# Mutating a nanobody against a thiamine-binding protein domain

The target is a thiamine-binding protein domain-containing protein.

Target sequence (possibly a single domain): MRLRVEFTTEPFDLDEAPPHALVAREVIEGAELDAVDVGPFGNTVEGGADSVLTAVDALLRKALDAGATRVSLQVNVIGEEEGG

Starting nanobody (numbered sequentially, not by an antibody scheme): QVQLQESGGGLVQAGGSLRLSCAVSGIISNISRMYWYRQAPGKQRELVAIIFQSGLTNYADSAKGRFTISRDNTKNTVYLQMDNLKPEDTAVYYCNAYRRGVEYWGQGTQVTVSS

Co-folded model of the target and the binder:
């Protein structure tokens, strides 16, 4: 089973990326995932369910520890053809 | 690759409404998220709203409760509905998209809110 997770961490900061956004980026870039798409205020990851869910647990813990007051996310089951 | 064209800007009185459109063309598959930003003269560009591929949305505090981002997949168009407009909403509004980590920008559309 493959998953796509889309998420934001708040509060948003337009001048600089806040610590919680930087930590979340480090988690997903360091994880063993099939795709990582990092943006200024939102991120998308894809991969096998175990790898994605492990990364999600870590990003939630670390982003909240780094000062995030809200993490919004959506988890979708995806197939290989959805990437085309 | 991905082409973005904003429209719908203009002059409106305070308290009024506008709907901005961002038409998406070119390679539109796997656009992971799209944004509306705005930039007022002499200020830094700021996030207004974000919409993900799945339809998940979020908003900057200045937009919450007044602005709505949405998408029409049949028209490949992203919208920003702006209600209860205020003079401080005056800015150039930009559409921005990410596809596979690559960023694309539109040219911008001017919104002017008169008192």
């Amino acid at each position: 089973m493959r998953l796509r997770v889309e998420f934001t961490t708040e509060p948003f900061d337009l001048d600089e990326a806040p610590p919680h956004a930087l930590v979340a980026r480090e988690v997903i870039e360091g994880a063993e995932l099939d795709a990582v798409d990092v943006g200024p205020f939102g991120n998308t990851v894809e991969g096998g369910a175990d790898s994605v869910l492990t990364a999600v647990d870590a990003l939630l813990r670390k982003a909240l520890d780094a000062g995030a007051t809200r993490v919004s996310l959506q988890v979708n089951v995806i197939g290989e053809e959805e990437g085309g | 690759q991905v082409q973005l064209q904003e429209s719908g800007g203009g002059l409106v009185q305070a308290g009024g409404s506008l709907r901005l459109s961002c038409a998406v063309s070119g390679i539109i598959s796997n656009i992971s998220r799209m944004y509306w930003y705005r930039q007022a003269p002499g200020k830094q560009r700021e996030l207004v709203a974000i919409i993900f591929q799945s339809g998940l949305t979020n908003y900057a505090d200045s937009a919450k409760g007044r602005f709505t981002i949405s998408r029409d997949n049949t028209k490949n168009t992203v919208y920003l509905q702006m209600d209860n407009l205020k003079p401080e909403d005056t800015a150039v509004y930009y559409c921005n998209a990410y596809r596979r980590g690559v960023e694309y920008w539109g040219q911008g559309t001017q919104v002017t809110v008169s008192s």

All structures here are computer models, and all binding effects are predicted from them rather than measured.

## 1. Leu56→Phe and Tyr98→Trp

The binder's Leu56, in CDR2, lies against target Glu6, Leu73 and Gln74, while Tyr98, in CDR3, rests on target Gly39 and Pro40. Against the starting design, predicted binding is stronger, and this mutant becomes the baseline.

Phe56 keeps leucine's partners and adds target Ser72, while Trp98 sits on Pro40. Elsewhere, binder Gln44 gains a hydrogen bond to target Asp15. A broad ring may cover the target's strands better than leucine, but this mutant cannot separate the two mutations.

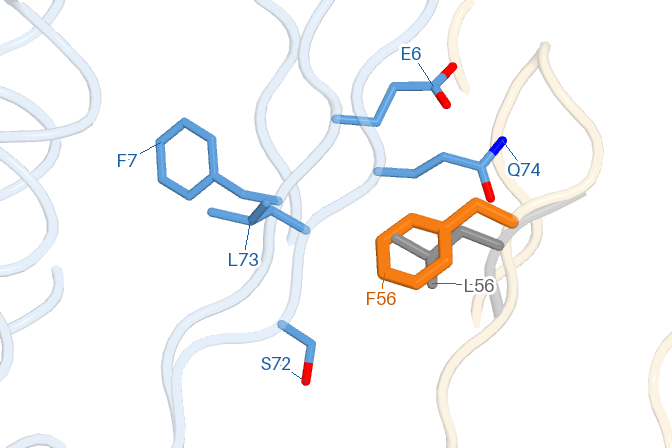
Leu56→Phe, with the old side chain in gray, the new one in orange, and target Glu6, Phe7, Ser72, Leu73 and Gln74 in blue. Dashes in these pictures mark polar contacts in a single prediction; only those that persist from model to model count as bonds in the text.

## 2. Tyr35→Met and Phe52→Tyr

Tyr35, in CDR1, touches target Phe41, and Phe52, in CDR2, meets target Glu6, Thr8 and Gly42. Set against the baseline, the mutant's predicted binding is far inferior.

The model cannot place this binder reliably, so there are no new contacts to read. Losing a ring beside Phe41 or burying a hydroxyl at position 52 could be responsible.

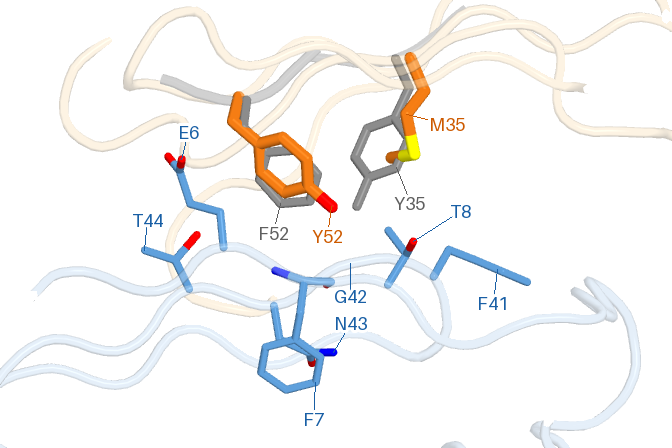
Tyr35→Met and Phe52→Tyr near target Glu6, Thr8, Phe41 and Gly42.

## 3. Phe56→Tyr

The binder's Phe56 covers target Glu6, Ser72, Leu73 and Gln74. According to the prediction, tyrosine makes the binder much worse at holding the target.

No dependable bound structure emerges. The only addition is a hydroxyl, which suggests that the ring's tip lacks either room or a hydrogen-bond partner.

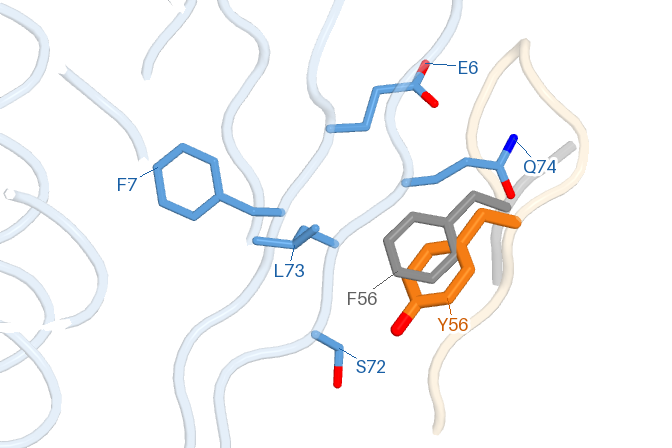
Phe56→Tyr laid onto the baseline pose, with target Glu6, Ser72, Leu73 and Gln74.

## 4. Ser54→Asn

Ser54, in CDR2, hydrogen-bonds to target Glu6 and Gln74 and also has a backbone bond to Glu6. Predicted binding with asparagine worsens sharply.

The binder's position becomes uncertain. Asparagine can also form hydrogen bonds, so the likely difficulty is fitting its larger amide where the two chains run close together.

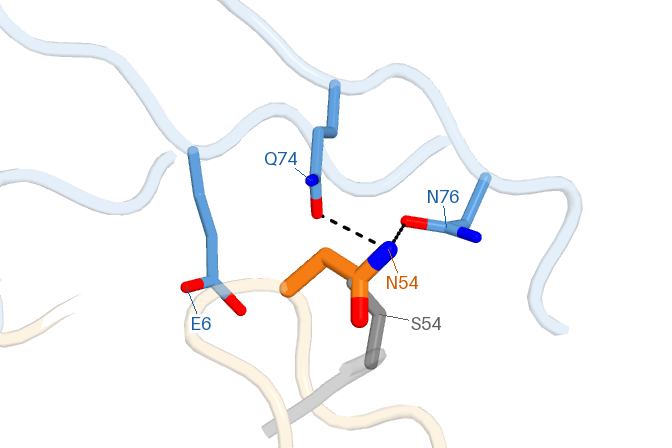
Ser54→Asn beside target Glu6, Gln74 and Asn76.

## 5. Arg100→Phe

Arg100, in CDR3, only grazes target Asp37 and Gly84. The phenylalanine mutant is predicted to be a stronger binder than the baseline, and it is carried forward.

Phe100 lies along target Ala35, Val36 and Asp37 and makes a backbone hydrogen bond to Asp37. Binder Arg33 gains bonds to target Thr44 and the Asp37 backbone, while binder Ser54 trades target Gln74 for Arg4. The ring probably settles CDR3 on a partly nonpolar strand that the flexible arginine leaves largely unused.

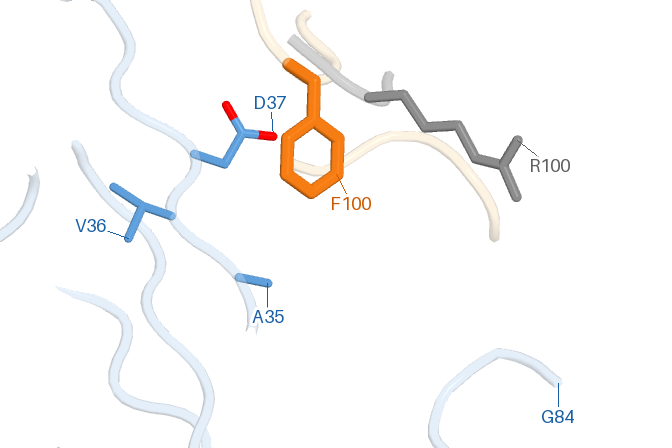
Arg100→Phe with target Ala35, Val36, Asp37 and Gly84.

## 6. Gln53→Thr

Gln53, in CDR2, makes a backbone hydrogen bond to target Glu6. With threonine versus the baseline, computed binding is much weaker.

That bond survives, but others go, including those from binder Trp98 to target Asp37 and from binder Arg33 to the Asp37 backbone. Threonine branches next to the backbone and may shift the loop, although the local contact does not explain the loss.

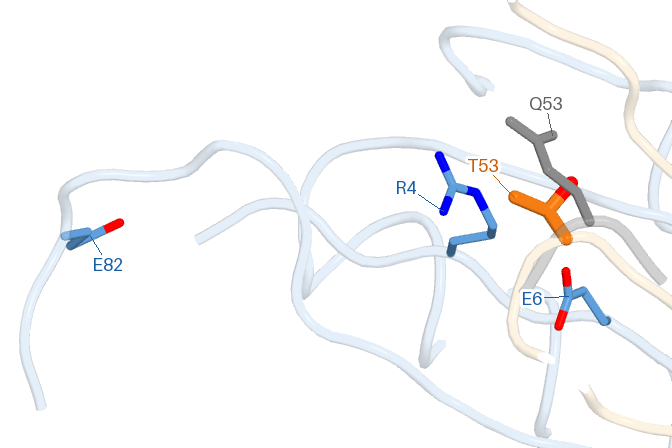
Gln53→Thr near target Arg4, Glu6 and Glu82.

## 7. Phe56→Glu and Trp98→Arg

Binder Phe56 spans target Glu6 and Ser72 through Gln74. In the current baseline, binder Trp98 covers target Val38 through Pro40 and hydrogen-bonds to Asp37 and the Val38 backbone. Compared with that baseline, modelled binding proves far inferior.

No trustworthy complex results. Two aromatic surfaces are exchanged for charges, and Glu56 might also repel target Glu6, but the blame cannot be apportioned.

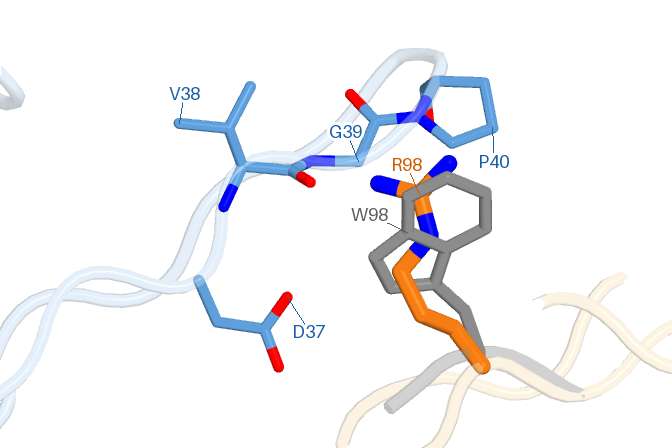
Trp98→Arg laid onto the baseline pose, with target Asp37, Val38, Gly39 and Pro40.

## 8. Phe52→Tyr and Phe56→Asn

Both CDR2 rings touch target Glu6, with Phe52 extending to Thr8 and Gly42, and Phe56 to Ser72 through Gln74. The prediction is that these mutations leave the binder far worse at holding the target.

Its placement is unresolved. Tyr52 again appears in a poorly performing pair, yet removing the ring at position 56 could be enough by itself.

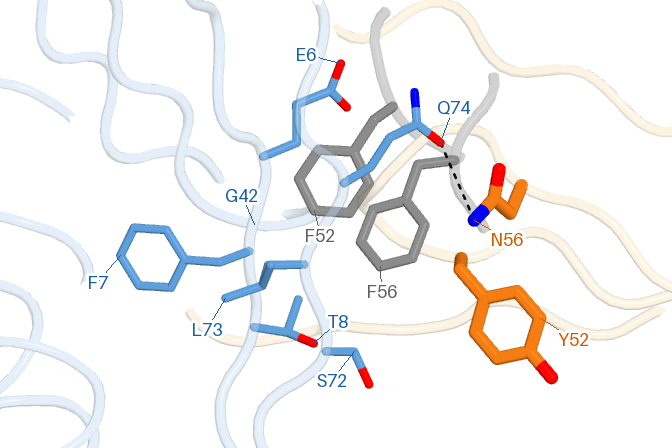
Phe52→Tyr and Phe56→Asn with target Glu6, Thr8, Gly42 and Ser72 through Gln74.

## 9. Tyr59→Trp and Gly101→Tyr

Tyr59, in CDR2, brushes target Phe12, and Gly101, in CDR3, hardly reaches target Asp37. With both enlarged, predicted binding worsens greatly.

Trp59 remains marginal, while Tyr101 meets target Val38 and hydrogen-bonds to Glu29. The salt bridge from binder Lys64 to target Glu10 disappears. That loss, or the loss of glycine's backbone freedom, may outweigh the added contacts.

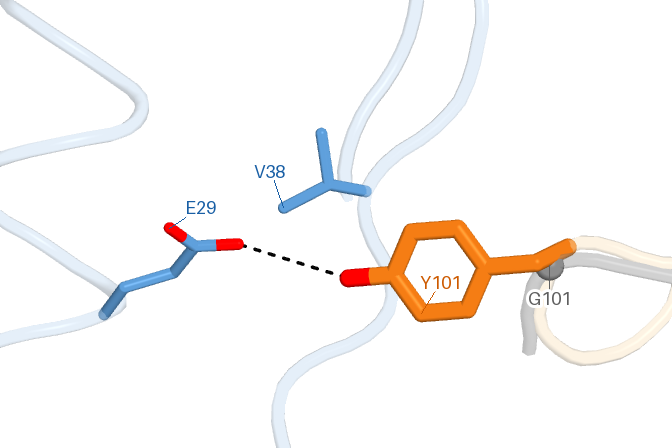
Gly101→Tyr with target Glu29 and Val38.

## 10. Phe100→Leu

Binder Phe100 rests along target Ala35, Val36 and Asp37. Set against the baseline, the leucine mutant is expected to be a weaker binder.

Leu100 only skims Asp37, and the backbone bond is gone, as are the bonds from binder Arg33 to target Thr44 and binder Trp98 to Asp37. Hydrophobicity alone seems insufficient here, and the ring's reach and flat face probably matter.

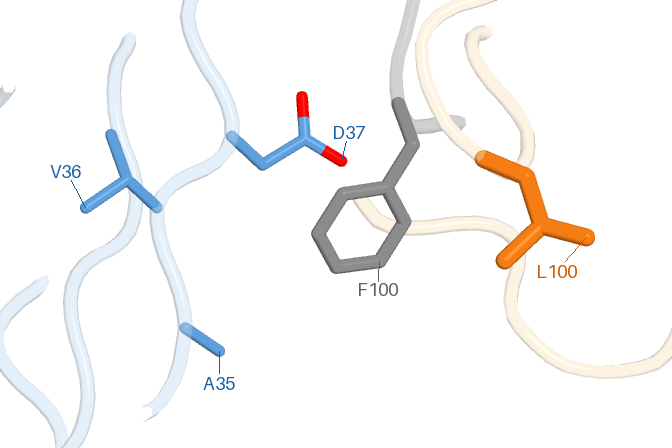
Phe100→Leu beside target Ala35, Val36 and Asp37.

## 11. Arg33→Lys

Arg33, in CDR1, forms a salt bridge with target Asp37, leans on Gly42 and Asn43, and hydrogen-bonds to Thr44 and the backbones of Asp37 and Gly42. Lysine versus the baseline gives weaker predicted binding.

Lys33 retains the salt bridge and the Gly42 contacts but loses the rest. Its single amine apparently cannot serve as many partners as arginine's broad guanidinium group.

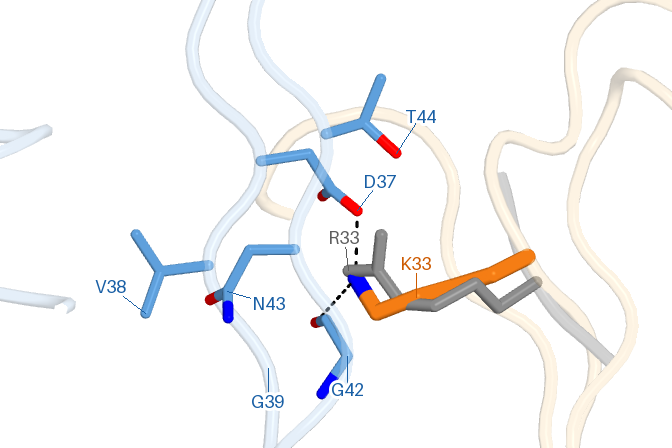
Arg33→Lys with target Asp37, Gly42, Asn43 and Thr44.

## 12. Phe52→Arg and Phe56→Leu

Binder Phe52 sits over target Glu6, Thr8 and Gly42, and binder Phe56 over Glu6 and Ser72 through Gln74. When the mutant is compared with the baseline, its computed binding is far inferior.

The model finds no convincing arrangement. Arginine could in principle pair with Glu6, but any such benefit seems too small to offset removing both rings.

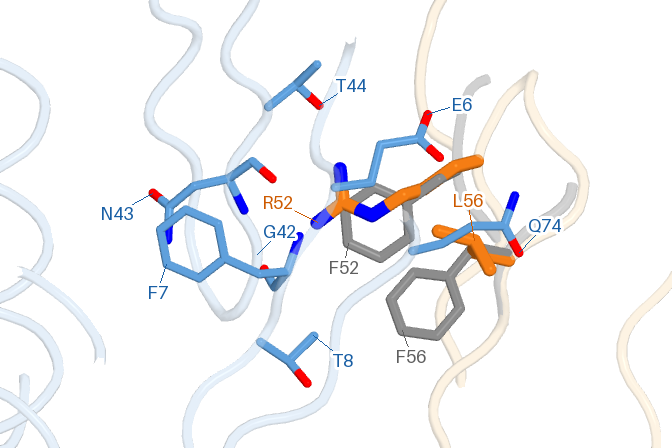
Phe52→Arg and Phe56→Leu laid onto the baseline pose, with target Glu6, Thr8, Gly42 and Gln74.

## 13. Phe56→Leu

This mutation alone restores the binder's original leucine in place of the ring on target Glu6 and Ser72 through Gln74. According to the prediction, it makes the binder much worse at holding the target.

The complex can no longer be modelled with confidence. This isolates the value of Phe56 in the present baseline, probably as a flat cover for the strands. Contacts do not explain why the penalty is so large, given that the starting design forms an interface with leucine.

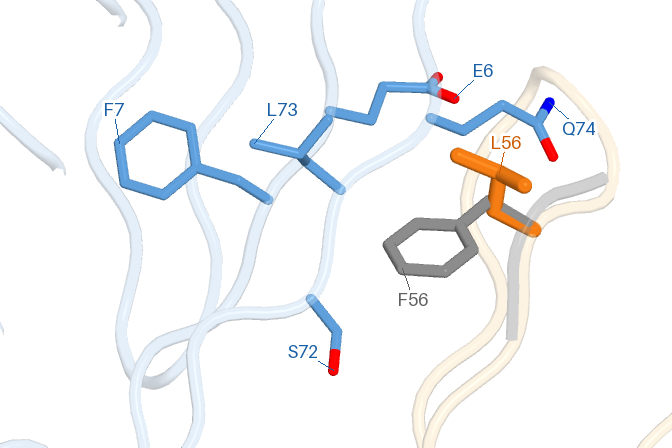
Phe56→Leu laid onto the baseline pose, with target Glu6, Phe7 and Ser72 through Gln74.

## 14. Arg33→Thr

Binder Arg33 links target Asp37 with Gly42, Asn43 and Thr44. Modelled binding with threonine worsens steeply.

The nanobody adopts a different pose, in which Thr33 hydrogen-bonds to target Glu26. A short, neutral side chain presumably cannot span the original partners, which suggests that arginine helps set the binder's orientation.

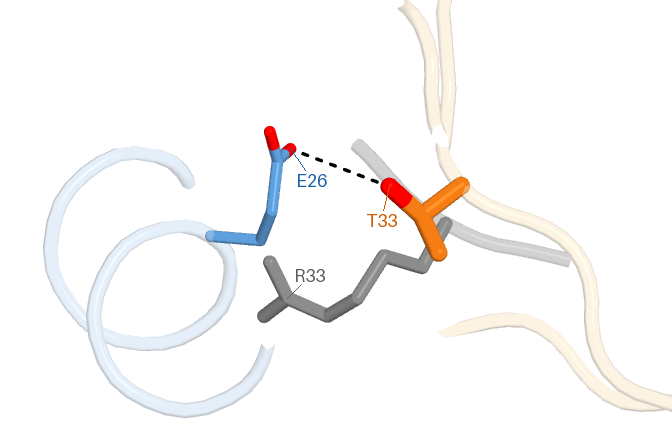
Arg33→Thr, with the baseline binder laid onto the new pose beside target Glu26.

## 15. Arg33→Tyr and Tyr35→Gly

Binder Arg33 holds its network around target Asp37, while binder Tyr35 lies against target Pro40 and Phe41 and bonds to the Pro40 backbone. The mutant is predicted to be a far weaker binder than the baseline.

Tyr33 touches target Gly42 and bonds to the Phe41 and Gly42 backbones, but offers no salt bridge. Gly35 makes no lasting contact, and binder Ile50 leaves Phe41. Both lost charge and lost packing plausibly contribute.

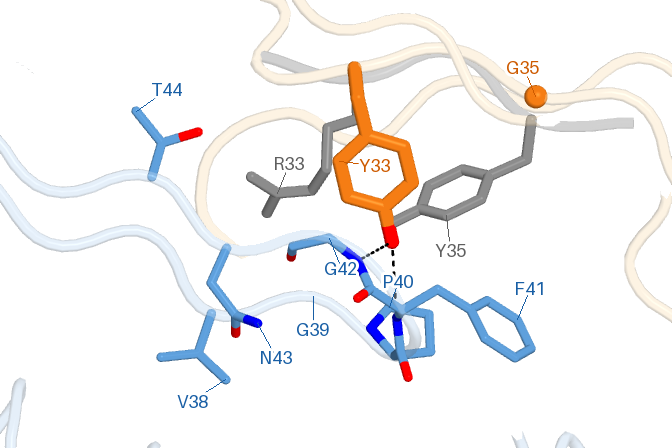
Arg33→Tyr and Tyr35→Gly with target Val38 through Thr44.

## 16. Arg33→Glu

This mutation reverses the charge of the binder residue that pairs with target Asp37. Relative to the baseline, predicted binding is much weaker.

Glu33 touches target Gly42 and Asn43 and bonds to the Asn43 backbone, but no longer engages Asp37. Binder Trp98 also loses its bonds to target Asp37 and Val38. Repulsion between carboxylates likely adds to the cost of removing arginine.

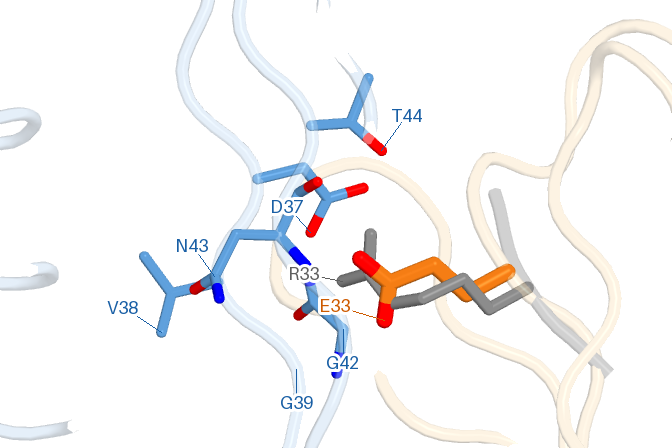
Arg33→Glu with target Asp37, Val38, Gly42, Asn43 and Thr44.

## 17. Ile31→His

Ile31, in CDR1, has no consistent contact with the target. Set against the baseline, the histidine mutant's predicted binding is superior, and it becomes the new baseline.

His31 has no steady partner either. Binder Gln53 gains contact with target Arg4, and binder Phe56 with target Phe7, while binder Ser32 loses its bond to target Asp37 and binder Arg33 its packing against Gly42. The effect may be an indirect adjustment of the loops, but the contacts offer no clear explanation.

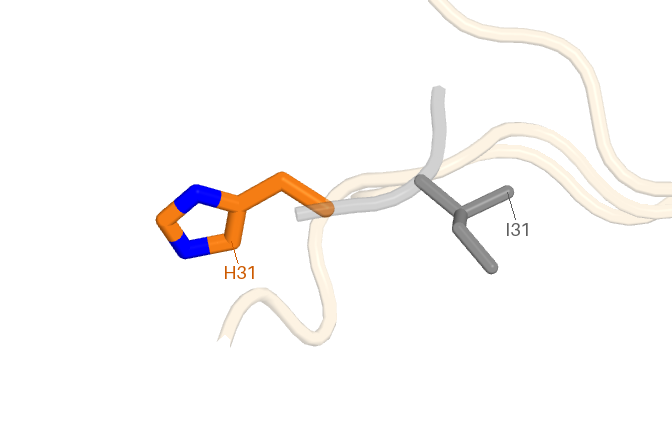
Ile31→His, with no target residue near enough to be drawn.

## 18. Phe52→His

Binder Phe52 nestles against target Glu6, Thr8 and Gly42. Histidine is predicted to make the binder far worse at holding the target.

No reliable binding geometry is found. With position 52 changed alone, the result suggests that a smaller, polar ring cannot replace phenylalanine. A preference for a nonpolar ring also fits the tyrosine and arginine mutants, though those carry second mutations.

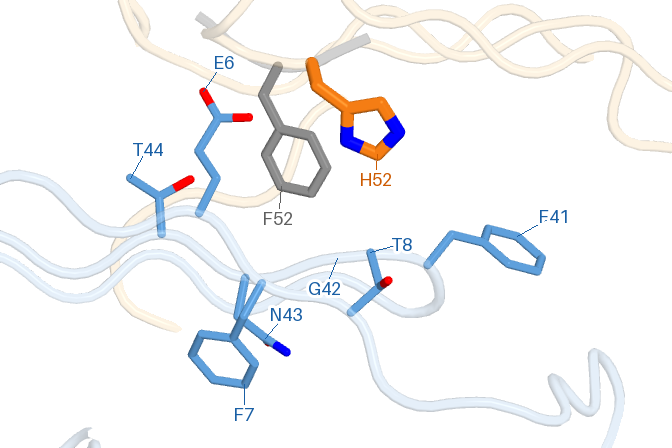
Phe52→His near target Glu6, Thr8, Phe41 and Gly42.

## 19. Phe56→Ser and Asn58→Leu

Binder Phe56 now covers target Glu6, Phe7 and Ser72 through Gln74, and Asn58, also in CDR2, hydrogen-bonds to target Thr8 and Glu10. Expected binding with these mutations worsens severely.

The model settles on no credible pose. Serine lacks the ring's surface and leucine cannot make asparagine's side-chain bonds, so either may contribute.

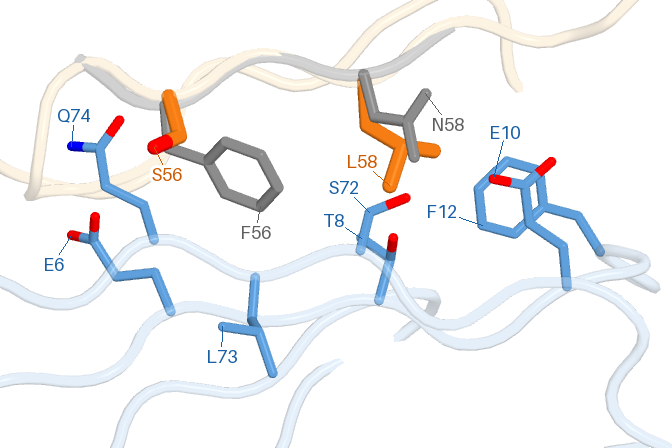
Phe56→Ser and Asn58→Leu laid onto the baseline pose, with target Glu6, Thr8, Glu10 and Ser72 through Gln74.

## What this target wants from a binder

The best design carries Ile31→His, Leu56→Phe, Tyr98→Trp and Arg100→Phe. Its interface is modelled with confidence, and its predicted binding is far stronger than the starting nanobody's.

Final sequence: QVQLQESGGGLVQAGGSLRLSCAVSGIISNHSRMYWYRQAPGKQRELVAIIFQSGFTNYADSAKGRFTISRDNTKNTVYLQMDNLKPEDTAVYYCNAWRFGVEYWGQGTQVTVSS

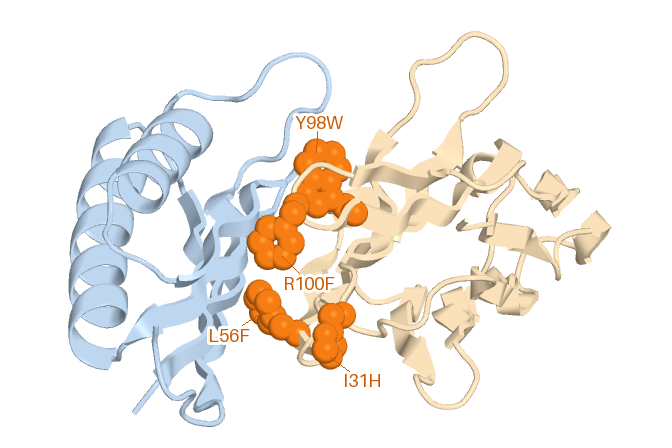
The final complex, with the target in pale blue, the binder in pale orange and the side chains that differ from the start as orange spheres.

The predictions favor flat, nonpolar rings against the target's strands: binder Phe52 over Glu6 and Thr8, Phe56 over Glu6, Phe7 and Ser72 through Gln74, and Phe100 along Ala35 through Asp37. They also favor arginine at binder position 33, which combines a salt bridge to target Asp37 with hydrogen bonds that lysine only partly reproduces.

Around these positions, binder Tyr35, Tyr37, Leu47, Ile50 and Trp98 supply aromatic and aliphatic surface for the target's Pro40–Phe41 loop. Binder Gln53 and the small Ser54 hydrogen-bond to target Glu6, while binder Asn58 and Lys64 engage target Glu10. His31 is favored without a steady contact, and the separate contributions of Tyr35, Asn58 and Trp98 remain untested.

The predictions argue against polar or smaller replacements at binder positions 52 and 56, leucine or arginine at 100, threonine at 53, asparagine at 54, and replacing Arg33. Even conservative substitutions at this interface can carry a large predicted cost.